Mutating a minibinder against an Lrp/AsnC family regulator

The target was an Lrp/AsnC family transcriptional regulator from Chitinophagaceae.

Target sequence: MSKNLLSKDIDNISLSILHELCYNARTSAAEIGRRVGLTAPAVGERIKKLEDLGYVKGYTALLDLDKLGLKIQAFVSFKCHHKAKDINKIIGGFPEITEWHTITGNSSMLLKITTNTREQLAKIIMQLEEYGDTNTSLILQSNTEINLLKIDSLK

Starting minibinder: SKAERYAALLEWFLEKFLRRNGGDSERDRRDAEEAVREFLRVAEEGNLDDDELFFLFMRIFKRFKRRRN

The predicted pose of the binder on its target:
């Protein structure tokens, strides 16, 4: 995989700022500035520019789903019998689908579904089966640390 | 019980699956009823836990669907 992040719009300081944000987006502009050699306002301007240019699409929190009672996670491949334009409406009817991808092969989608019980997962699978074929893989274990993209490896 | 709730879900789905696919013959109805009875029999005789119930449900569902394709 080749990543051309070194366009004229991205310099090494901005890559360093992206690295800091990937590590902890709550790190203050002042702390980032001390690490990259900029003032806090200059860091803020750089982050805003990175956001405006679309390099930073947003921020979110990583939640402990088990503590929230959402103990069941599954990857579900879904081959919809409907046209592609209808797929978004179908998927949008399921708040339990927290992630989706269109993947190669059989025009399949890969869904990530999070529920509180296996029974609820079964219900969602059966509802999806009204629109297409599914194949379910329960997630038994996931990594416990954040896998960060190593910015230096993109050079 | 959990087994009964899974059985009701299975019954609901098999009924909708047959209706959508035009399979409302007497044989199709008997096969669906047998699948639900099989689920309950195995689930109750084995005193299955929630993981086992889910896998049994998925297995019976997939087998029923495969016979129709």
């Amino acid at each position: 995989m080749s990543k051309n992040l070194l366009s004229k719009d991205i310099d090494n300081i901005s890559l360093s700022i992206l690295h800091e944000l990937c590590y902890n987006a709550r790190t203050s502009a002042a702390e980032i500035g001390r690490r990259v050699g900029l003032t806090a306002p200059a860091v803020g301007e750089r982050i805003k520019k990175l956001e405006d240019l679309g390099y930073v699409k947003g921020y979110t929190a990583l939640l402990d789903l088990d503590k929230l009672g959402l103990k069941i996670q599954a990857f579900v491949s879904f081959k919809c019998h409907h046209k592609a334009k209808d797929i978004n409406k179908i998927i949008g009817g399921f708040p339990e689908i927290t992630e989706w991808h269109t993947i190669t092969g059989n025009s399949s989608m890969l869904l990530k579904i999070t529920t509180n019980t296996r029974e609820q997962l079964a219900k969602i699978i059966m509802q999806l089966e009204e629109y297409g074929d599914t194949n379910t893989s329960l997630i038994l274990q996931s990594n416990t640390e954040i896998n960060l993209l190593k910015i230096d490896s993109l050079k | 019980s959990k087994a009964e709730r899974y059985a009701a879900l299975l019954e609901w789905f098999l009924e909708k699956f047959l209706r959508r696919n035009g399979g409302d013959s007497e044989r199709d109805r008997r096969d669906a009823e047998e699948a639900v009875r099989e689920f309950l029999r195995v689930a109750e005789e084995g005193n299955l836990d929630d993981d086992e119930l889910f896998f049994l449900f998925m297995r019976i569902f997939k087998r029923f669907k495969r016979r129709r394709n």

Nobody measured binding here, and every structure and outcome below came from computational prediction.

The first mutant combined Tyr6Gln, Phe13Trp and Phe55Leu, and its predicted effect on binding, judged against the starting design, was a large reduction. On the binder's first helix, Tyr6 had rested against target Glu119 and hydrogen-bonded to its backbone, while Phe13 had met target Met126 and Glu129. On the third helix, Phe55 had covered target Leu138. The mutant could not be placed reliably on the target, and no single mutation could be blamed. The starting sequence remained the working design.

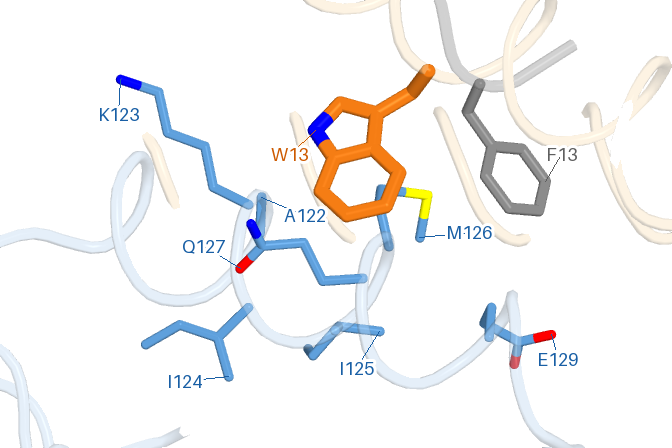
Phe13Trp overlaid on the earlier design's pose near target Lys123, Met126 and Glu129, with the old side chain gray, the new one orange and target residues blue. Each close-up shows one of several predicted models, with close polar atoms joined by dashes; some don't hold up in repeat predictions, and the text doesn't count them.

Against the working design, Phe57Tyr likely lost on predicted binding. Phe57, on the binder's third helix, had lain against target Ala122 and Met126. Tyrosine adds only a hydroxyl, so this nonpolar spot may have had little room for a longer, polar-tipped ring, though there was no dependable pose to confirm it.

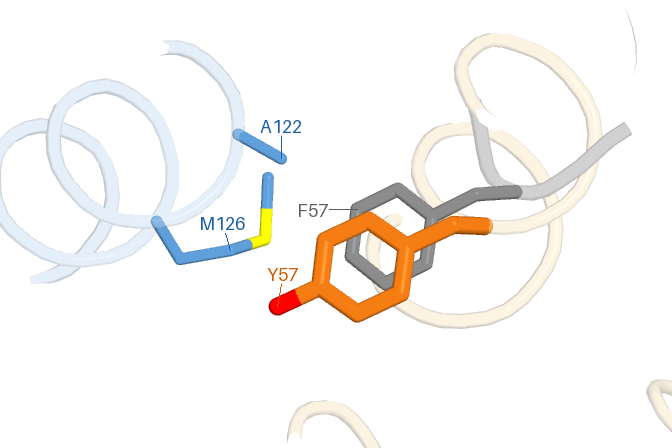
Phe57Tyr beside target Ala122 and Met126.

With Phe13Ile and Phe57Tyr together, predicted affinity decreased. Both original rings had touched target Met126, from different helices of the binder, and where their replacements sat was uncertain. Since Phe57Tyr had already done poorly alone, the result said little about isoleucine at position 13.

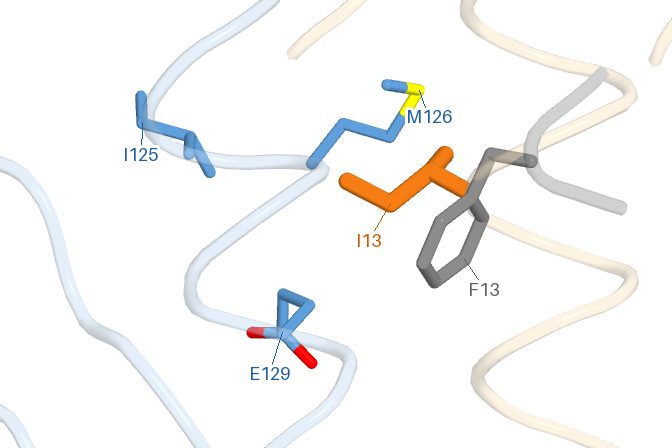
Phe13Ile with target Ile125, Met126 and Glu129.

The computed effect of Arg5Gln on binding, relative to the working design, was a reduction. Arg5, early in the binder's first helix, had leaned on target Glu119 and formed a salt bridge with it. No trustworthy pose emerged for the mutant, but glutamine carries no charge, so losing that attraction was a plausible cause.

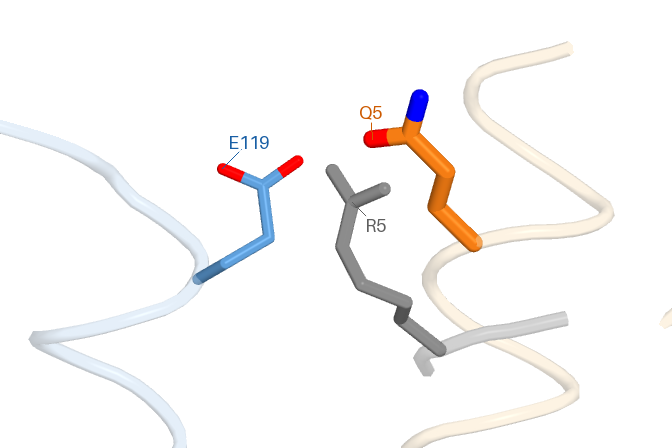
Arg5Gln next to target Glu119.

A mutant carrying Phe54Leu, Phe57Trp and Lys62Glu likely lost to the working design on modelled binding, and by a wide margin. All three sites lay on the binder's third helix. Phe54 had nestled among target Arg118, Leu121, Ala122, Ile125 and Leu138, Phe57 had met target Ala122 and Met126, and Lys62 had only grazed target Asn135. The new contacts were unresolved. Leucine may have underfilled one site while tryptophan crowded the next, and the charge reversal could also have mattered.

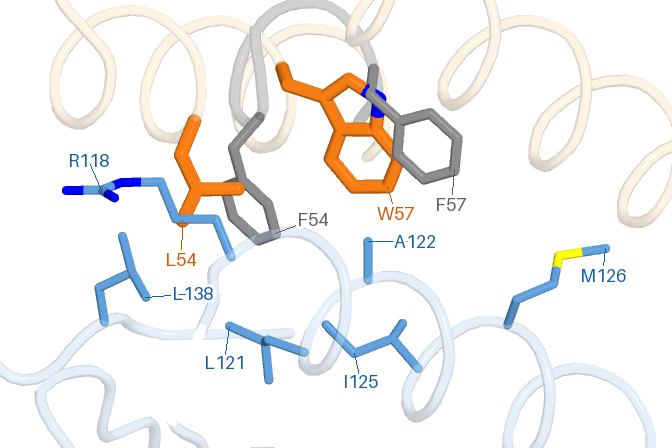
Phe54Leu and Phe57Trp among target Arg118, Leu121, Ala122, Ile125, Met126 and Leu138.

As a result of Tyr6His alone, expected affinity fell sharply. The binder's tyrosine had provided both side-chain contact and a backbone hydrogen bond at target Glu119. Histidine is smaller and more polar, and perhaps covered that surface less well. Without a reliable pose, it was unclear which property of tyrosine mattered.

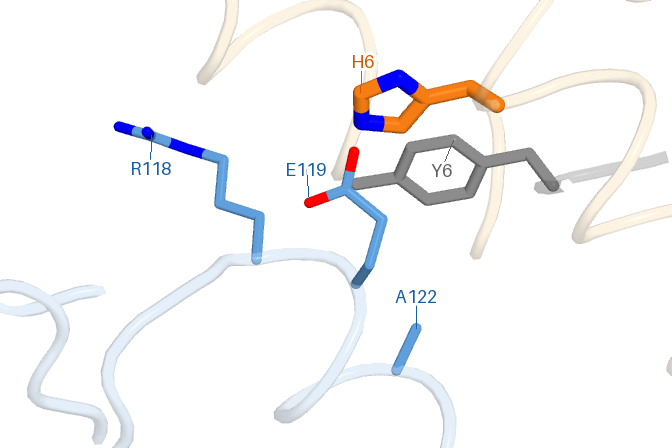
Tyr6His near target Arg118, Glu119 and Ala122.

The joint effect of Arg5Asn, Trp12Tyr and Phe54Arg was a steep reduction in predicted binding. Binder Arg5 had paired with target Glu119, whereas Trp12 had merely brushed target Met126, Gln127 and Glu130. Replacing Phe54 introduced a positive charge where a ring had faced a largely hydrophobic patch beside target Arg118. That looked chemically unfavorable, but the mutant's placement was uncertain and the three effects could not be separated.

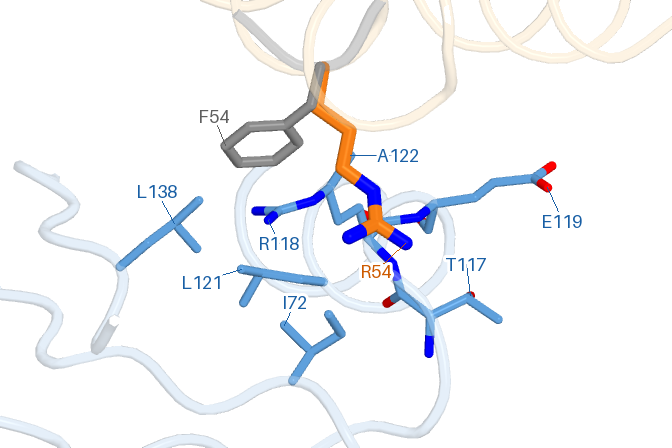
Phe54Arg overlaid on the earlier design's pose, near target Arg118, Leu121, Ala122 and Leu138.

Set against the working design, Leu9His with Lys65Leu likely lost heavily on computed binding. Leu9, on the binder's first helix, had sat against target Ala122, Lys123 and Met126. Lys65, late in the third, had made salt bridges to target Glu129 and Asp133. The mutant gave no convincing pose, and either the added polarity at 9 or the missing charge at 65 could have been responsible. The working design was still the starting sequence.

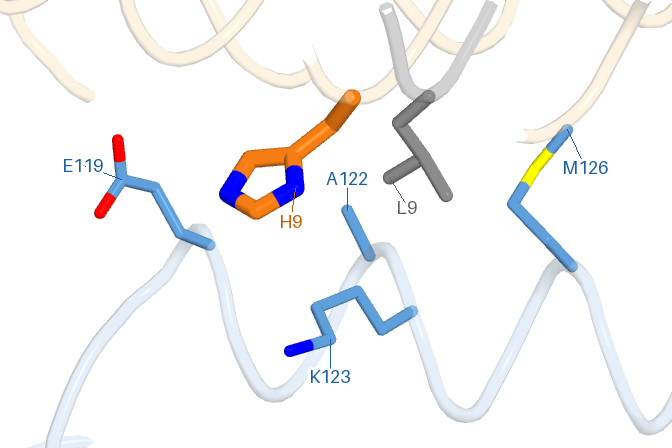
Leu9His with target Glu119, Ala122, Lys123 and Met126.

As a result of Met58Leu, predicted affinity increased, and this mutant became the working design. On the binder's third helix, leucine touched target Ile125 just as methionine had. Being less flexible, it may have settled there at a lower cost.

Contacts also shifted elsewhere. Binder Arg20 and Asp50 gained salt bridges to target Glu130 and Arg118, respectively, and Phe13 reached target Lys123. Binder Leu9 drew away from target Ala122 and Met126, and Tyr6 lost its hydrogen bond to the target backbone, which suggested that this bond was dispensable.

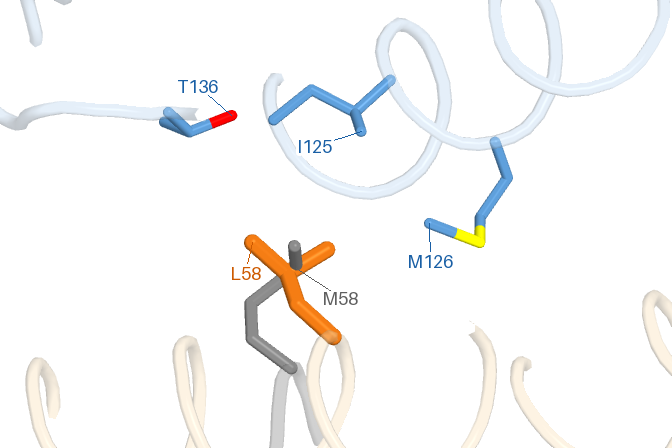
Met58Leu beside target Ile125, Met126 and Thr136.

The modelled effect of Tyr6Leu with Lys65Arg, judged against the new working design, was a reduction in binding. Binder Leu6 still touched target Glu119. Arg65 kept the salt bridges to target Glu129 and Asp133, but lacked the hydrogen bonds that Lys65 now made to the backbone of target Glu129 and Gly132. Preserving the charge may not have been enough, or leucine may have been a poor substitute for the ring at 6.

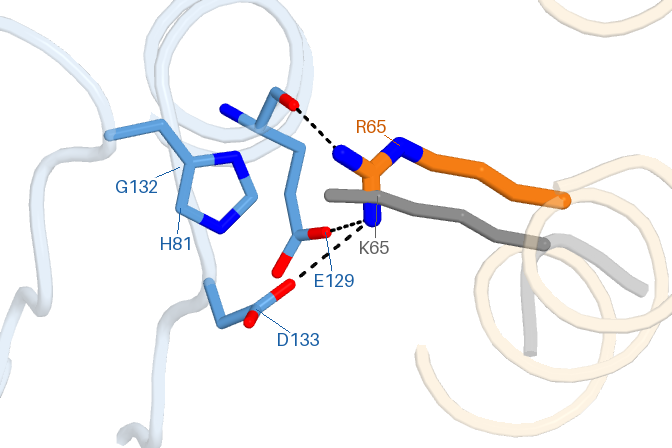
Lys65Arg with target His81, Glu129, Gly132 and Asp133.

Asp51Ala with Phe61Tyr likely tied with the working design on predicted binding, and neither was kept. On the binder's third helix, Ala51 touched target Arg118 without the aspartate's salt bridge, while Tyr61 lay against target Met126 and Glu129 as phenylalanine had. Binder Arg20 also settled against target Glu130. Either both mutations were tolerated or their effects cancelled.

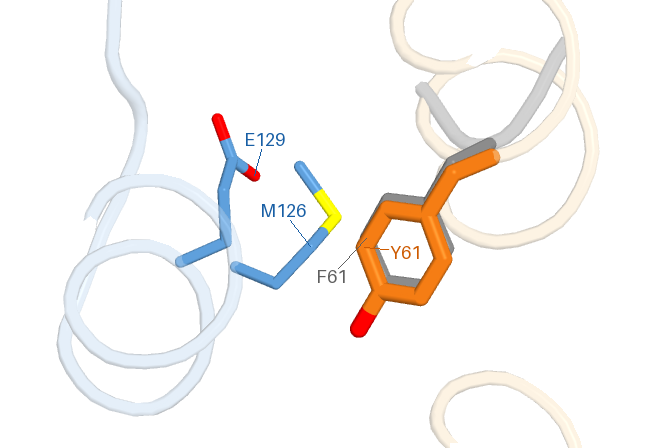
Phe61Tyr next to target Met126 and Glu129.

With Phe13Tyr and Lys16Arg, expected affinity rose, and both first-helix mutations entered the working design. Binder Tyr13 stayed on target Met126 but gave up the contact with target Lys123. Arg16 retained the lysine's salt bridge to target Glu130 and also pressed against that residue, as binder Arg20 now did. Arginine's broad, flat tip may have engaged the glutamate more fully, although neither mutation was tried alone.

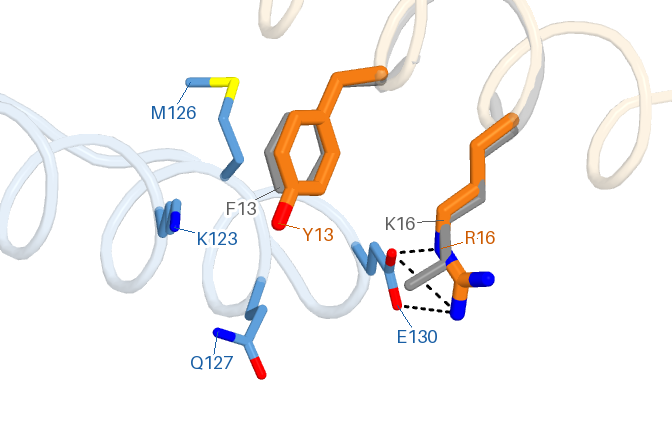
Phe13Tyr and Lys16Arg with target Lys123, Met126, Gln127 and Glu130.

The combined effect of Leu9Phe, Asp50Asn and Leu58Ile was a large reduction in computed binding relative to the working design. Binder Phe9 met target Glu119, where leucine had met target Lys123. Asn50, on the third helix, remained against target Arg118 but lost the salt bridge, and Ile58 still touched target Ile125. Elsewhere, binder Tyr13 gained contact with target Lys123, and Arg16 sat less snugly on target Glu130. Extra bulk at 9, lost charge at 50 and altered branching at 58 were all possible causes.

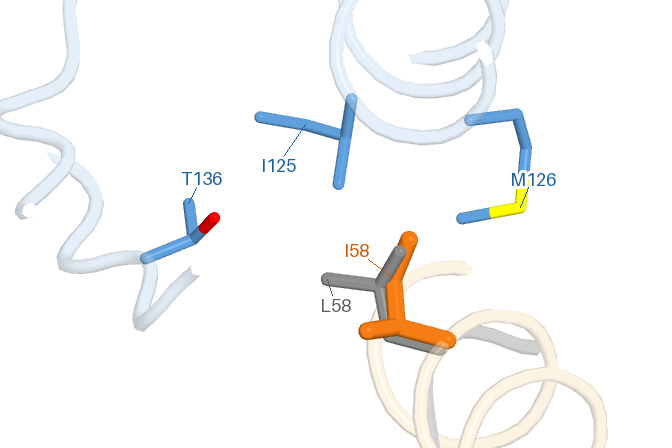
Leu58Ile near target Ile125, Met126 and Thr136.

Against the working design, a mutant with Leu9Ile, Glu15Leu and Phe57Ser likely won on predicted binding, and all three mutations were carried forward. Binder Ile9 reached target Glu119 and Met126 as well as Lys123. Position 15, also on the first helix, made no lasting contact with the target before or after. Ser57 only skimmed target Ala122 and Met126, where the ring had rested.

Meanwhile, binder Tyr6 picked up target Arg118, and Tyr13 picked up target Lys123 and Gln127. Binder Phe54 left target Ile125, and Arg20 eased off target Glu130 while keeping its salt bridge. Removing bulk at 57 may have let the first helix settle closer, which would fit the poor results with larger rings there, but no single mutation could be credited.

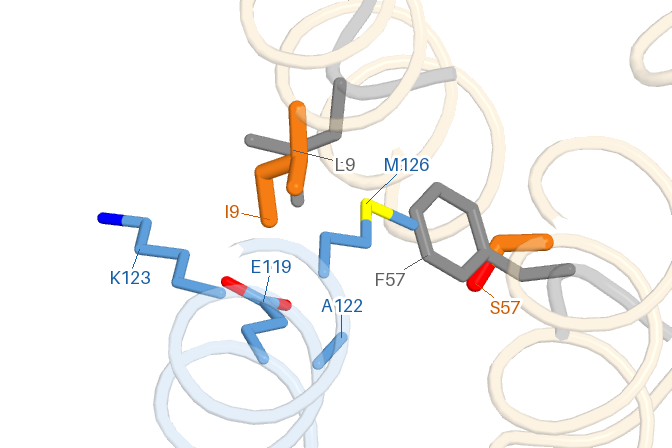
Leu9Ile and Phe57Ser with target Glu119, Ala122, Lys123 and Met126.

After Arg20Phe, modelled affinity held roughly steady, and the working design kept its arginine. At this first-helix position, the binder traded a salt bridge to target Glu130 for ring contact with target Glu130 and Tyr131. The added surface contact may have made up for the lost charge pair.

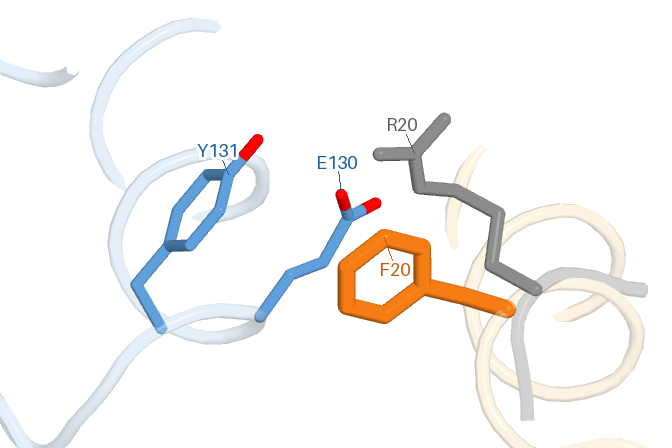
Arg20Phe beside target Glu130 and Tyr131.

The predicted effect of Leu10Val with Phe54Ser, judged against the working design, was a large reduction in binding. On the binder's first helix, Leu10 had only grazed target Met126, and valine made no consistent contact. Phe54 had spanned target Arg118, Leu121, Ala122, Thr136 and Leu138, of which serine reached only Arg118. Binder Tyr6 and Asp50 also loosened against target Arg118, as did Arg5 against target Glu119, though Phe17 gained contact with target Glu130. Uncovering the hydrophobic patch seemed the likelier cause, although Phe54Ser was not tested alone.

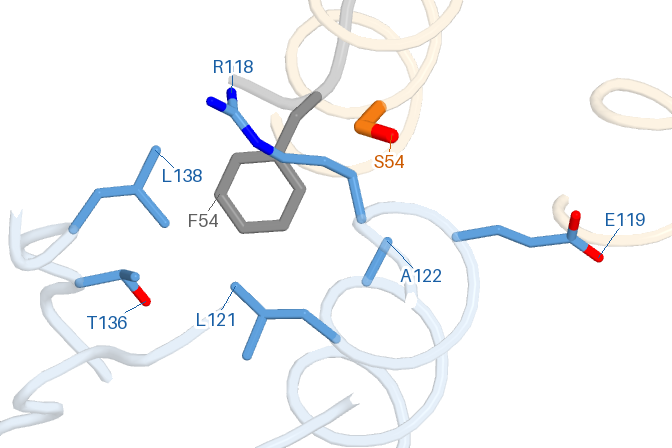
Phe54Ser among target Arg118, Leu121, Ala122, Thr136 and Leu138.

The best design overall carried Leu9Ile, Phe13Tyr, Glu15Leu, Lys16Arg, Phe57Ser and Met58Leu. It was predicted to bind far better than the starting design, with a confidently modelled interface.

Final sequence: SKAERYAAILEWYLLRFLRRNGGDSERDRRDAEEAVREFLRVAEEGNLDDDELFFLSLRIFKRFKRRRN

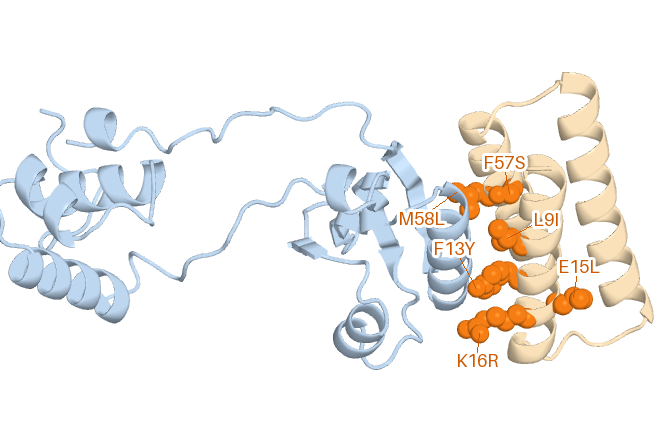
The whole final complex, with the target pale blue, the binder pale orange and side chains that differ from the start as orange spheres.

Against this target, the predictions favored a hydrophobic center with carefully sized side chains. That meant phenylalanine at binder position 54 over target Leu121, Ala122 and Leu138, with Phe55 alongside, and leucine in preference to methionine at 58, against target Ile125. Binder Ile9, Tyr13 and Phe61 gathered around target Met126, and Tyr6 covered target Arg118 and Glu119. Ile9, Tyr13, Arg16 and the small Ser57 were supported only as parts of combinations.

Around that center, the predictions favored complementary charges: binder Arg5 for target Glu119, Arg16 for target Glu130, Lys62 and Lys65 for the target's acidic Glu129 and Asp133 region, and Asp50 for target Arg118. The charges at binder positions 20 and 51 appeared more negotiable. The clearest things to avoid, each tested alone, were glutamine at 5, histidine at 6 and tyrosine at 57. The combined mutants also argued against histidine or phenylalanine at 9, and against giving up Lys65 or the ring at 54.